# Minibinder mutations against a Chloroflexota DUF385 domain-containing protein

Target sequence: MSDNKAVIPPYVNAAMKFILRSPLHGMVSETITVITFTGRKSGKTYSTPVSYSQKGNQVIIFTDGRWSKNLIGGAPVRLRIRGKDYSGWADLVADDKELMANMLVEHLNVVRRDAQYYNVTFDEAGNPRMDEISRAVDHVVMIRVTLK

Starting binder sequence: FSDETKEAVNEGFMEGYELMEKVVKEMKAAGSTEEQVEAAINAFYKAFRAGQKALDEIGFWDD

This is the structural model for those sequences.
Amino acid sequence: MSDNKAVIPPYVNAAMKFILRSPLHGMVSETITVITFTGRKSGKTYSTPVSYSQKGNQVIIFTDGRWSKNLIGGAPVRLRIRGKDYSGWADLVADDKELMANMLVEHLNVVRRDAQYYNVTFDEAGNPRMDEISRAVDHVVMIRVTLK
Amino acid sequence: FSDETKEAVNEGFMEGYELMEKVVKEMKAAGSTEEQVEAAINAFYKAFRAGQKALDEIGFWDD
């Protein structure tokens, strides 16, 4: 006798709901790069790993590291992303606090683990707290790398 | 700092990054959850940040 339970099993339905509700699913391992740049005083090559998010043809990096001062005025850089090397032009943004705040919100919505390093927490709806964002951008710079 | 020391630091960061990518790839192939993979990446990133902060303190960069 055939069983007429042609209903989607509960575990399939739960998995589909989880996938559809998770805006960050499958993005975790793609948020660290190595940036390579030239020291502005010595002319020597430096490389350092950084957290990043990608917005179109641009890679967005926030940092409090002193190495970033080598990018003042714009500079060519290389990024190693998922095993491949990309060339780009890095612009350093430190004075447009409103832009930095908006971009930091977007960055932390993708790379949520970074919030701990900026002392930014999330509210119950999952949004970063804007007073903490405003404070954080006073202590970091934004690097915007335009890929070739 | 000497050219040899700078190159060793650059290579160390690149090798650490490549190790992280290898570990993550193997964890995903073994069926690790996204939460487990994120924890591994966070552990690597903490180590990277500690090294960067130490280099900041000793004036390593061209700043």

All structures and outcomes here are computed rather than measured, with each effect judged by comparing predicted interfaces.

## The helices and their connecting loop

Candidate 1 carries p.Lys28Arg in binder helix 1, where the lysine grazes target Ser29. Does it gain or lose predicted affinity relative to the start?

Result: It gains predicted affinity, and Arg28 is carried forward. The arginine only brushes target Val28 and Ser29, so the contacts do not explain the gain.

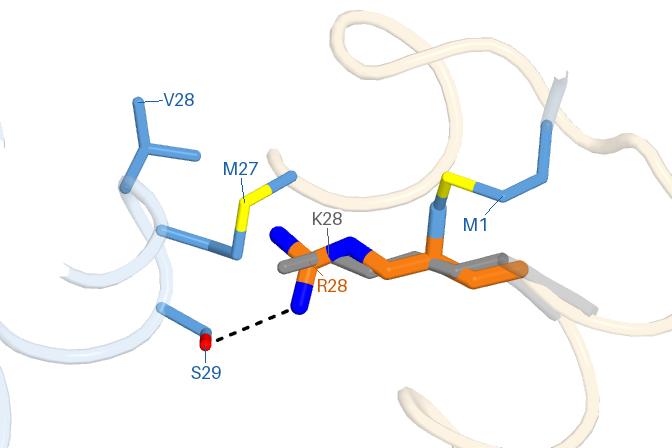
The p.Lys28Arg site, with the old side chain gray, the new one orange, and target residues including Val28 and Ser29 blue. The close-ups each come from a single predicted structure, whose polar contacts are dashed; the description keeps to bonds found in a majority of the models.

Candidate 2 combines p.Asn42Tyr and p.Phe48Tyr in helix 2, where the original residues rest against target Arg113 and Pro49, respectively. What consequence does this have for binding?

Result: Predicted binding becomes weaker than in the best design so far. Both contacts survive, while Tyr42 hydrogen-bonds to target Gln116 and Tyr48 reaches target Ile32. Binder Ile41 loses that isoleucine, perhaps through crowding, but neither mutation can be singled out.

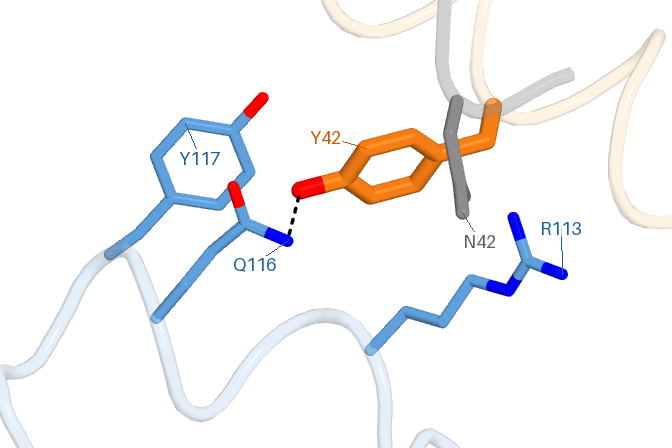
The p.Asn42Tyr site beside target Arg113, Gln116 and Tyr117.

Candidate 3 introduces p.Ala30Leu in helix 1 and p.Ser32Ala in the connecting loop. Neither original residue consistently touches the target. Is the pair likely to hurt the interaction?

Result: No, the predicted interaction stays about the same, and the pair is not kept. The new residues also lack steady contacts, which probably explains the indifference.

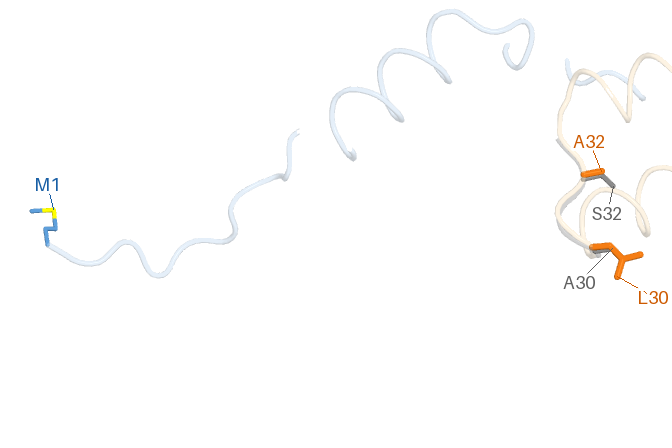
The p.Ala30Leu and p.Ser32Ala sites, shown with target Met1.

Candidate 4 makes p.Lys53Arg and p.Asp56Val in helix 2. Lys53 forms a salt bridge with target Asp64, while Asp56 lies against target Arg66 and hydrogen-bonds to its backbone. Does affinity rise or fall?

Result: Predicted affinity falls sharply. Arg53 has no steady partner, Val56 merely grazes target Arg66, and binder Trp61 loses that arginine. Removing the polar links probably loosens this end of the helix, though each mutation's share is unknown.

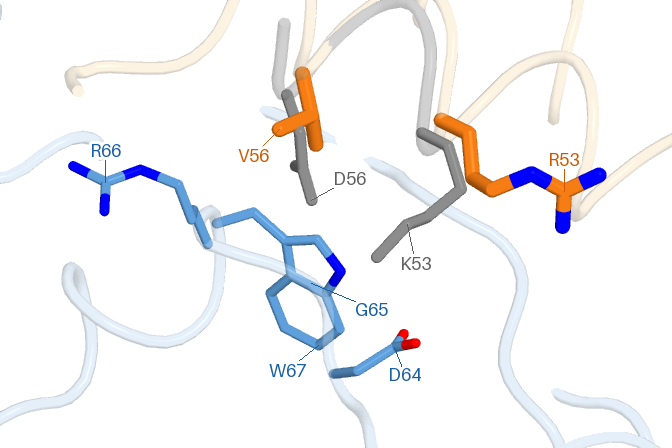
The p.Lys53Arg and p.Asp56Val sites near target Asp64 and Arg66.

## The C-terminal tail

Candidate 5 pairs p.Glu34Gln in helix 2 with p.Asp62Glu in the tail. Glu34 brushes target Val28. Asp62 nestles against the target's Gly39–Ser42 stretch, hydrogen-bonding to its backbone and to target Ser42 and Tyr46. What happens to binding?

Result: Modelled binding becomes weaker. Gln34 makes only glancing contacts. Glu62 leaves the site for a salt bridge with target Arg66, which binder Asp63 loses. Glutamate may be too long for the original hydrogen bonds, although its effect is not isolated.

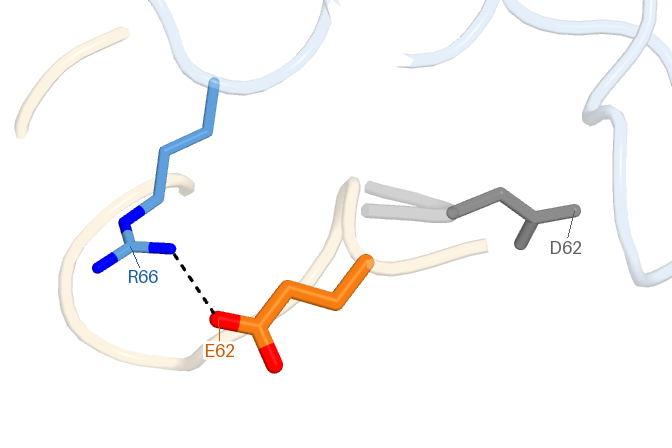
The p.Asp62Glu site with target Arg66, the old binder laid onto the new pose.

Candidate 6 changes the same hydrogen-bonding aspartate alone, through p.Asp62Ser. Is this likely to hurt?

Result: Yes, it is predicted to hurt. Ser62 finds no lasting contact, and binder Asp63 switches from target Arg66 to Ser42. A short, neutral hydroxyl apparently cannot replace a carboxylate that accepts several hydrogen bonds.

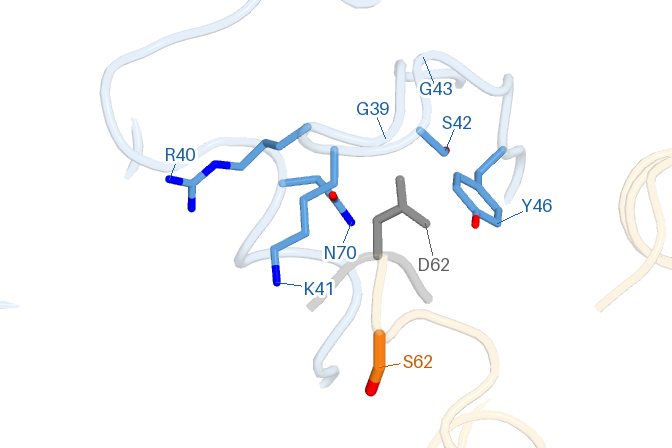
The p.Asp62Ser site beside target Gly39–Gly43, Tyr46 and Asn70.

Candidate 7 carries p.Asp62Tyr, again replacing the aspartate held by target Ser42 and its neighbours. Is affinity gained or lost?

Result: A large loss is predicted. Tyr62 instead leans on and hydrogen-bonds to target Arg66, which binder Trp61 and Asp63 both release. The ring probably fits the aspartate's site poorly and rearranges the tail.

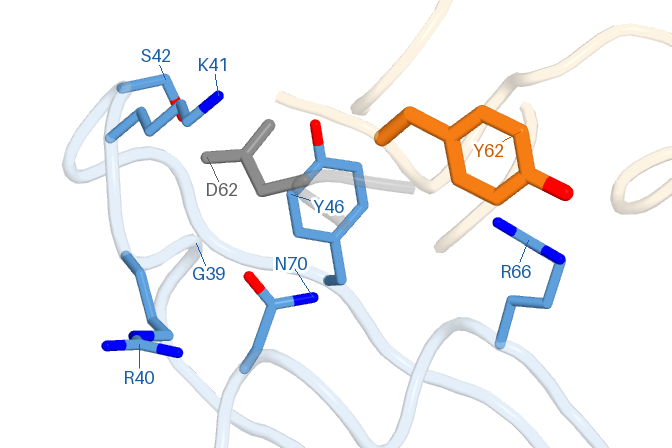
The p.Asp62Tyr site with target Gly39–Ser42, Tyr46 and Arg66.

Candidate 8 puts a branched hydrocarbon at that polar site with p.Asp62Ile. How does binding respond?

Result: Predicted binding weakens. Ile62 settles against target Arg66, while binder Trp61 loses target Thr48 and Arg66. Isoleucine's side chain cannot hydrogen-bond, and the substitutions together suggest that both aspartate's charge and its length matter.

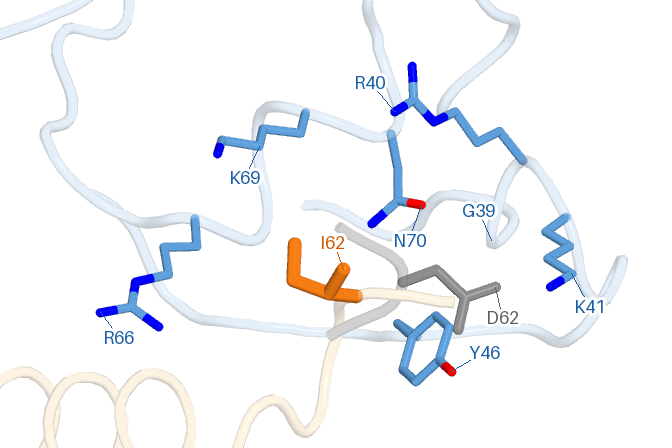
The p.Asp62Ile site with target Gly39–Lys41, Tyr46 and Arg66.

## The helical face and the adjoining tail

Candidate 9 combines the reversal p.Arg28Lys with p.Ile41Ala in helix 2. Arg28 skims target Val28 and Ser29, and Ile41 sits against target Ser29 and Ile32. Is the interaction likely to suffer?

Result: Yes, it is expected to suffer. Lys28 touches the target only lightly, and Ala41 no longer reaches target Ile32. Lost hydrophobic packing may contribute, but lysine at position 28 has already proved less favorable in the predictions.

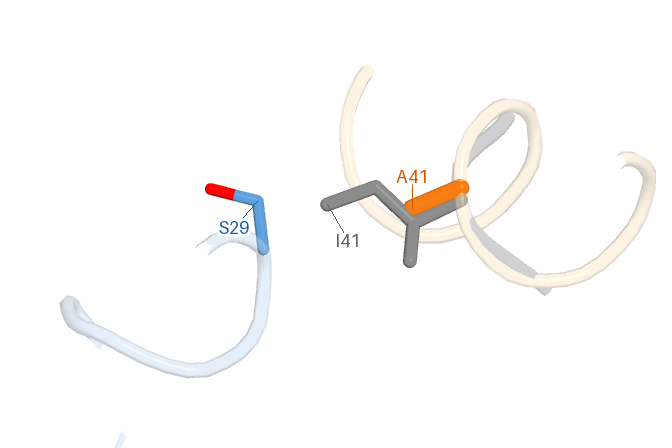
The p.Ile41Ala site with target Ser29, the old binder laid onto the new pose.

Candidate 10 makes p.Asn10His and p.Tyr45Glu. Asn10, in helix 1, hydrogen-bonds to the backbone of target Thr45 and Ser47. Tyr45, in helix 2, lies among target Ile32, Val50, Ser51, Arg113 and Tyr117. Which way does affinity move?

Result: Computed affinity drops. His10 hydrogen-bonds to target Ser47 but lacks the backbone bonds. Glu45 forms a salt bridge with target Arg113 yet approaches the target's negative Asp114, and the binder's bridges to target Asp64 disappear. Either lost bonds or repulsion could be responsible.

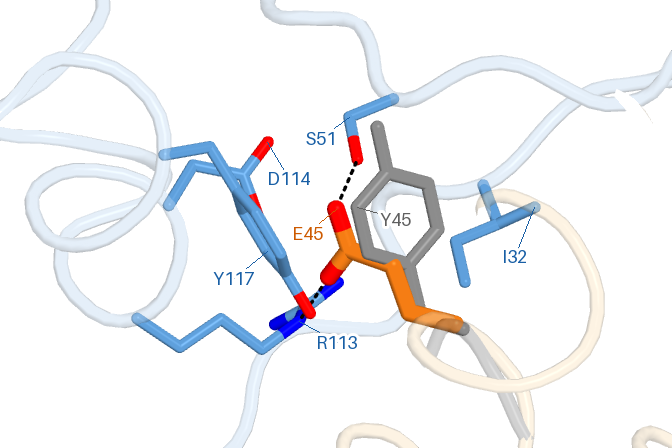
The p.Tyr45Glu site with target Ile32, Ser51, Arg113, Asp114 and Tyr117, the old binder laid onto the new pose.

Candidate 11 joins p.Asp62Ile with p.Asp63Leu. Asp62 holds the target's Gly39–Ser42 stretch, while Asp63 touches target Lys69 and pairs with target Arg66. What is the consequence for binding?

Result: Predicted binding becomes far weaker. Ile62 again meets target Arg66, and Leu63 bonds to target Ser42 through its own backbone. The loss exceeds that of p.Asp62Ile alone, suggesting that the second acid helps, at least once the first is gone.

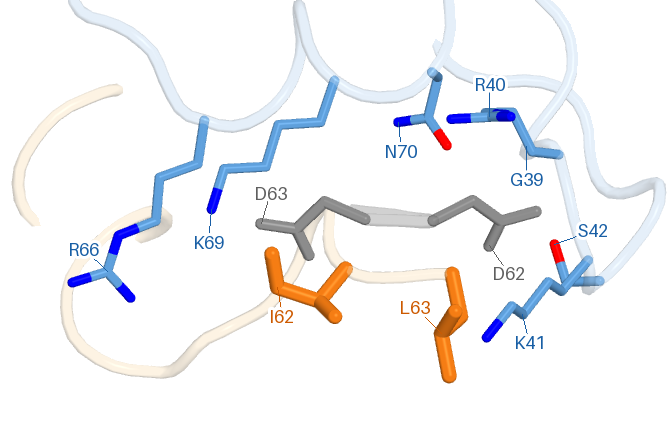
The p.Asp62Ile and p.Asp63Leu sites with target Gly39–Ser42, Arg66 and Lys69.

## Along the target's strands and loops

Candidate 12 carries p.Lys6Val in helix 1. The lysine lies against target Lys44 and Tyr46, hydrogen-bonding to the latter. Is the mutation likely to hurt?

Result: No, it is predicted to help, and Val6 joins Arg28 in the best design so far. Valine still packs against target Tyr46, and the backbone of binder Trp61 gains a hydrogen bond to target Asn70. A compact nonpolar group may suit the tyrosine ring while removing positive charge near target Lys44.

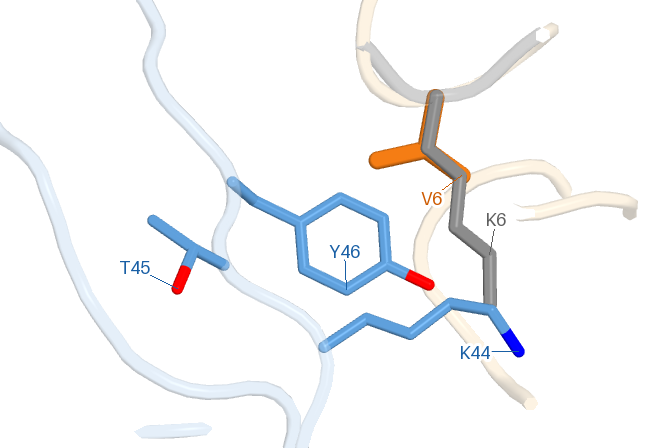
The p.Lys6Val site with target Lys44, Thr45 and Tyr46, the old binder laid onto the new pose.

Candidate 13 makes p.Tyr45Met, replacing a ring that now contacts target Ile32, Val50, Ser51 and Tyr117. Does it gain or lose affinity?

Result: Neither is predicted, and Tyr45 stays. The binder shifts, Met45 retains only target Ile32, and binder Ile41 reaches target Arg113. The adjusted packing may offset the missing ring.

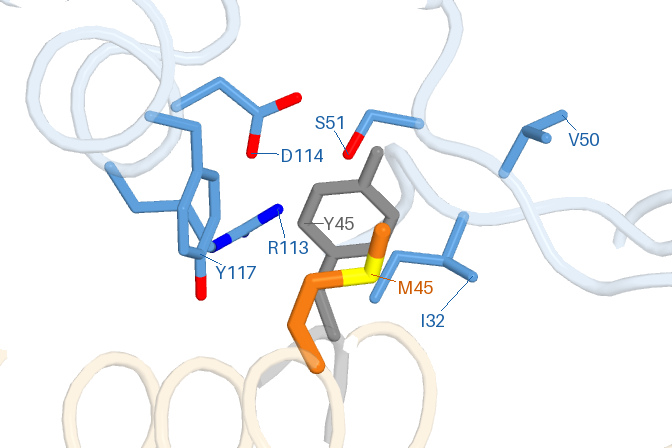
The p.Tyr45Met site with target Ile32, Val50, Ser51 and Tyr117.

Candidate 14 combines p.Phe13Asp and p.Phe48Leu. Phe13, in helix 1, covers target Thr48 and Pro49, and Phe48 covers target Ile32 and Pro49. What does this do to binding?

Result: Modelled binding becomes much weaker. The binder cannot be placed reliably, so its new contacts are unknown. Removing both rings and adding a charge plausibly disrupts the hydrophobic cluster around target Pro49.

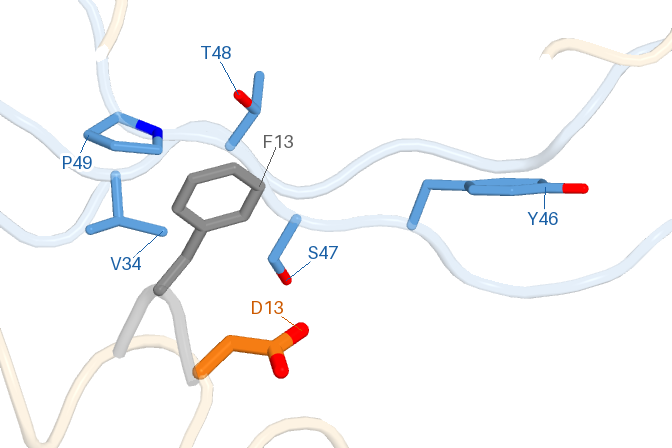
The p.Phe13Asp site near target Thr48 and Pro49, the variant laid onto the earlier design's pose.

Candidate 15 pairs p.Tyr17Phe with p.Phe48His. Tyr17, in helix 1, rests on target Ile32, Thr33, Val34 and Arg80 and hydrogen-bonds to the backbone of target Arg80 and Arg82. Phe48 meets target Ile32 and Pro49. Is the pair likely to harm the interaction?

Result: No, the predicted interaction is about the same, and neither mutation is kept. Phe17 retains target Ile32–Val34 without the hydrogen bonds. His48 takes over binder Gln52's bonds to target Thr48 and Pro49, while binder Phe44 gains target Ile32 and Pro49. These exchanges may balance out.

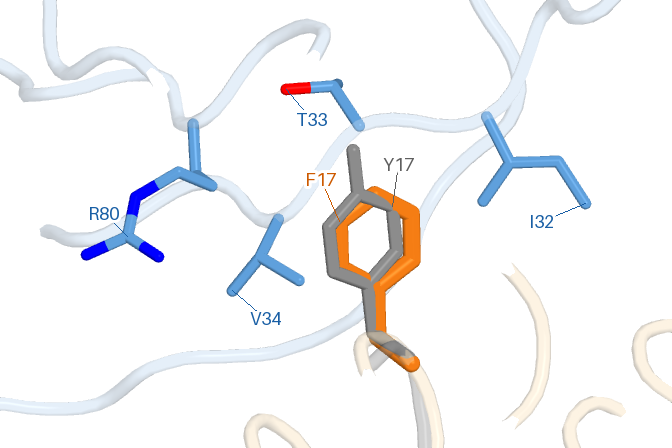
The p.Tyr17Phe site with target Ile32–Val34 and Arg80, the old binder laid onto the new pose.

Candidate 16 makes p.Glu21Leu and p.Lys22Phe in helix 1. Glu21 sits near the like-charged target Glu30, and Lys22 has no steady partner. Does affinity rise or fall?

Result: Predicted affinity rises, and both mutations are kept. Leu21 brushes target Arg82 and Gly83, while Phe22 makes no lasting contact. Binder Tyr17 and Tyr45 gain hydrogen bonds to the backbone of target Gly83 and Ser51, respectively. Relief of repulsion is a plausible cause, but neither mutation is tested alone.

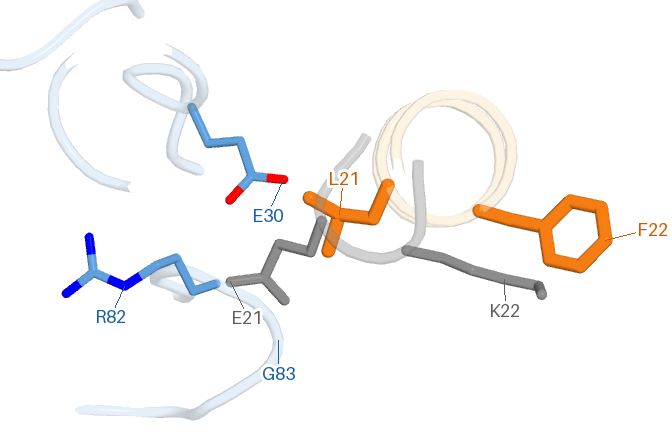
The p.Glu21Leu and p.Lys22Phe sites with target Glu30, Arg82 and Gly83.

## The whole interface

Candidate 16 is the best overall. With p.Lys6Val, p.Glu21Leu, p.Lys22Phe and p.Lys28Arg, it has a confidently predicted interface and ranks far above the start.

Final binder sequence: FSDETVEAVNEGFMEGYELMLFVVKEMRAAGSTEEQVEAAINAFYKAFRAGQKALDEIGFWDD

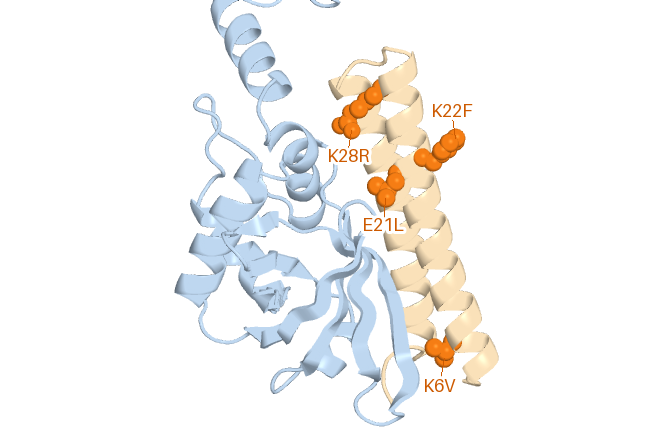
The final complex, with the target pale blue, the binder pale orange, and side chains that differ from the start as orange spheres.

The predictions favor a hydrophobic centre, with binder Phe13 and Phe48 around target Pro49, and binder Tyr17, Ile41 and Tyr45 around target Ile32. Met45 is tolerated, as is Phe17 together with His48. At the binder's edges they favor valine at 6, arginine at 28, and the nonpolar pair Leu21 and Phe22.

They also favor keeping the binder's polar Asn10, Lys53, Asp56, Asp62 and Asp63. Every candidate replacing Asp62 fares worse, although that residue shows no steady contact in the final model. Acids at binder positions 13, 21 and 45, and a small side chain at 41, look best avoided, with the caution that this evidence comes from paired mutations.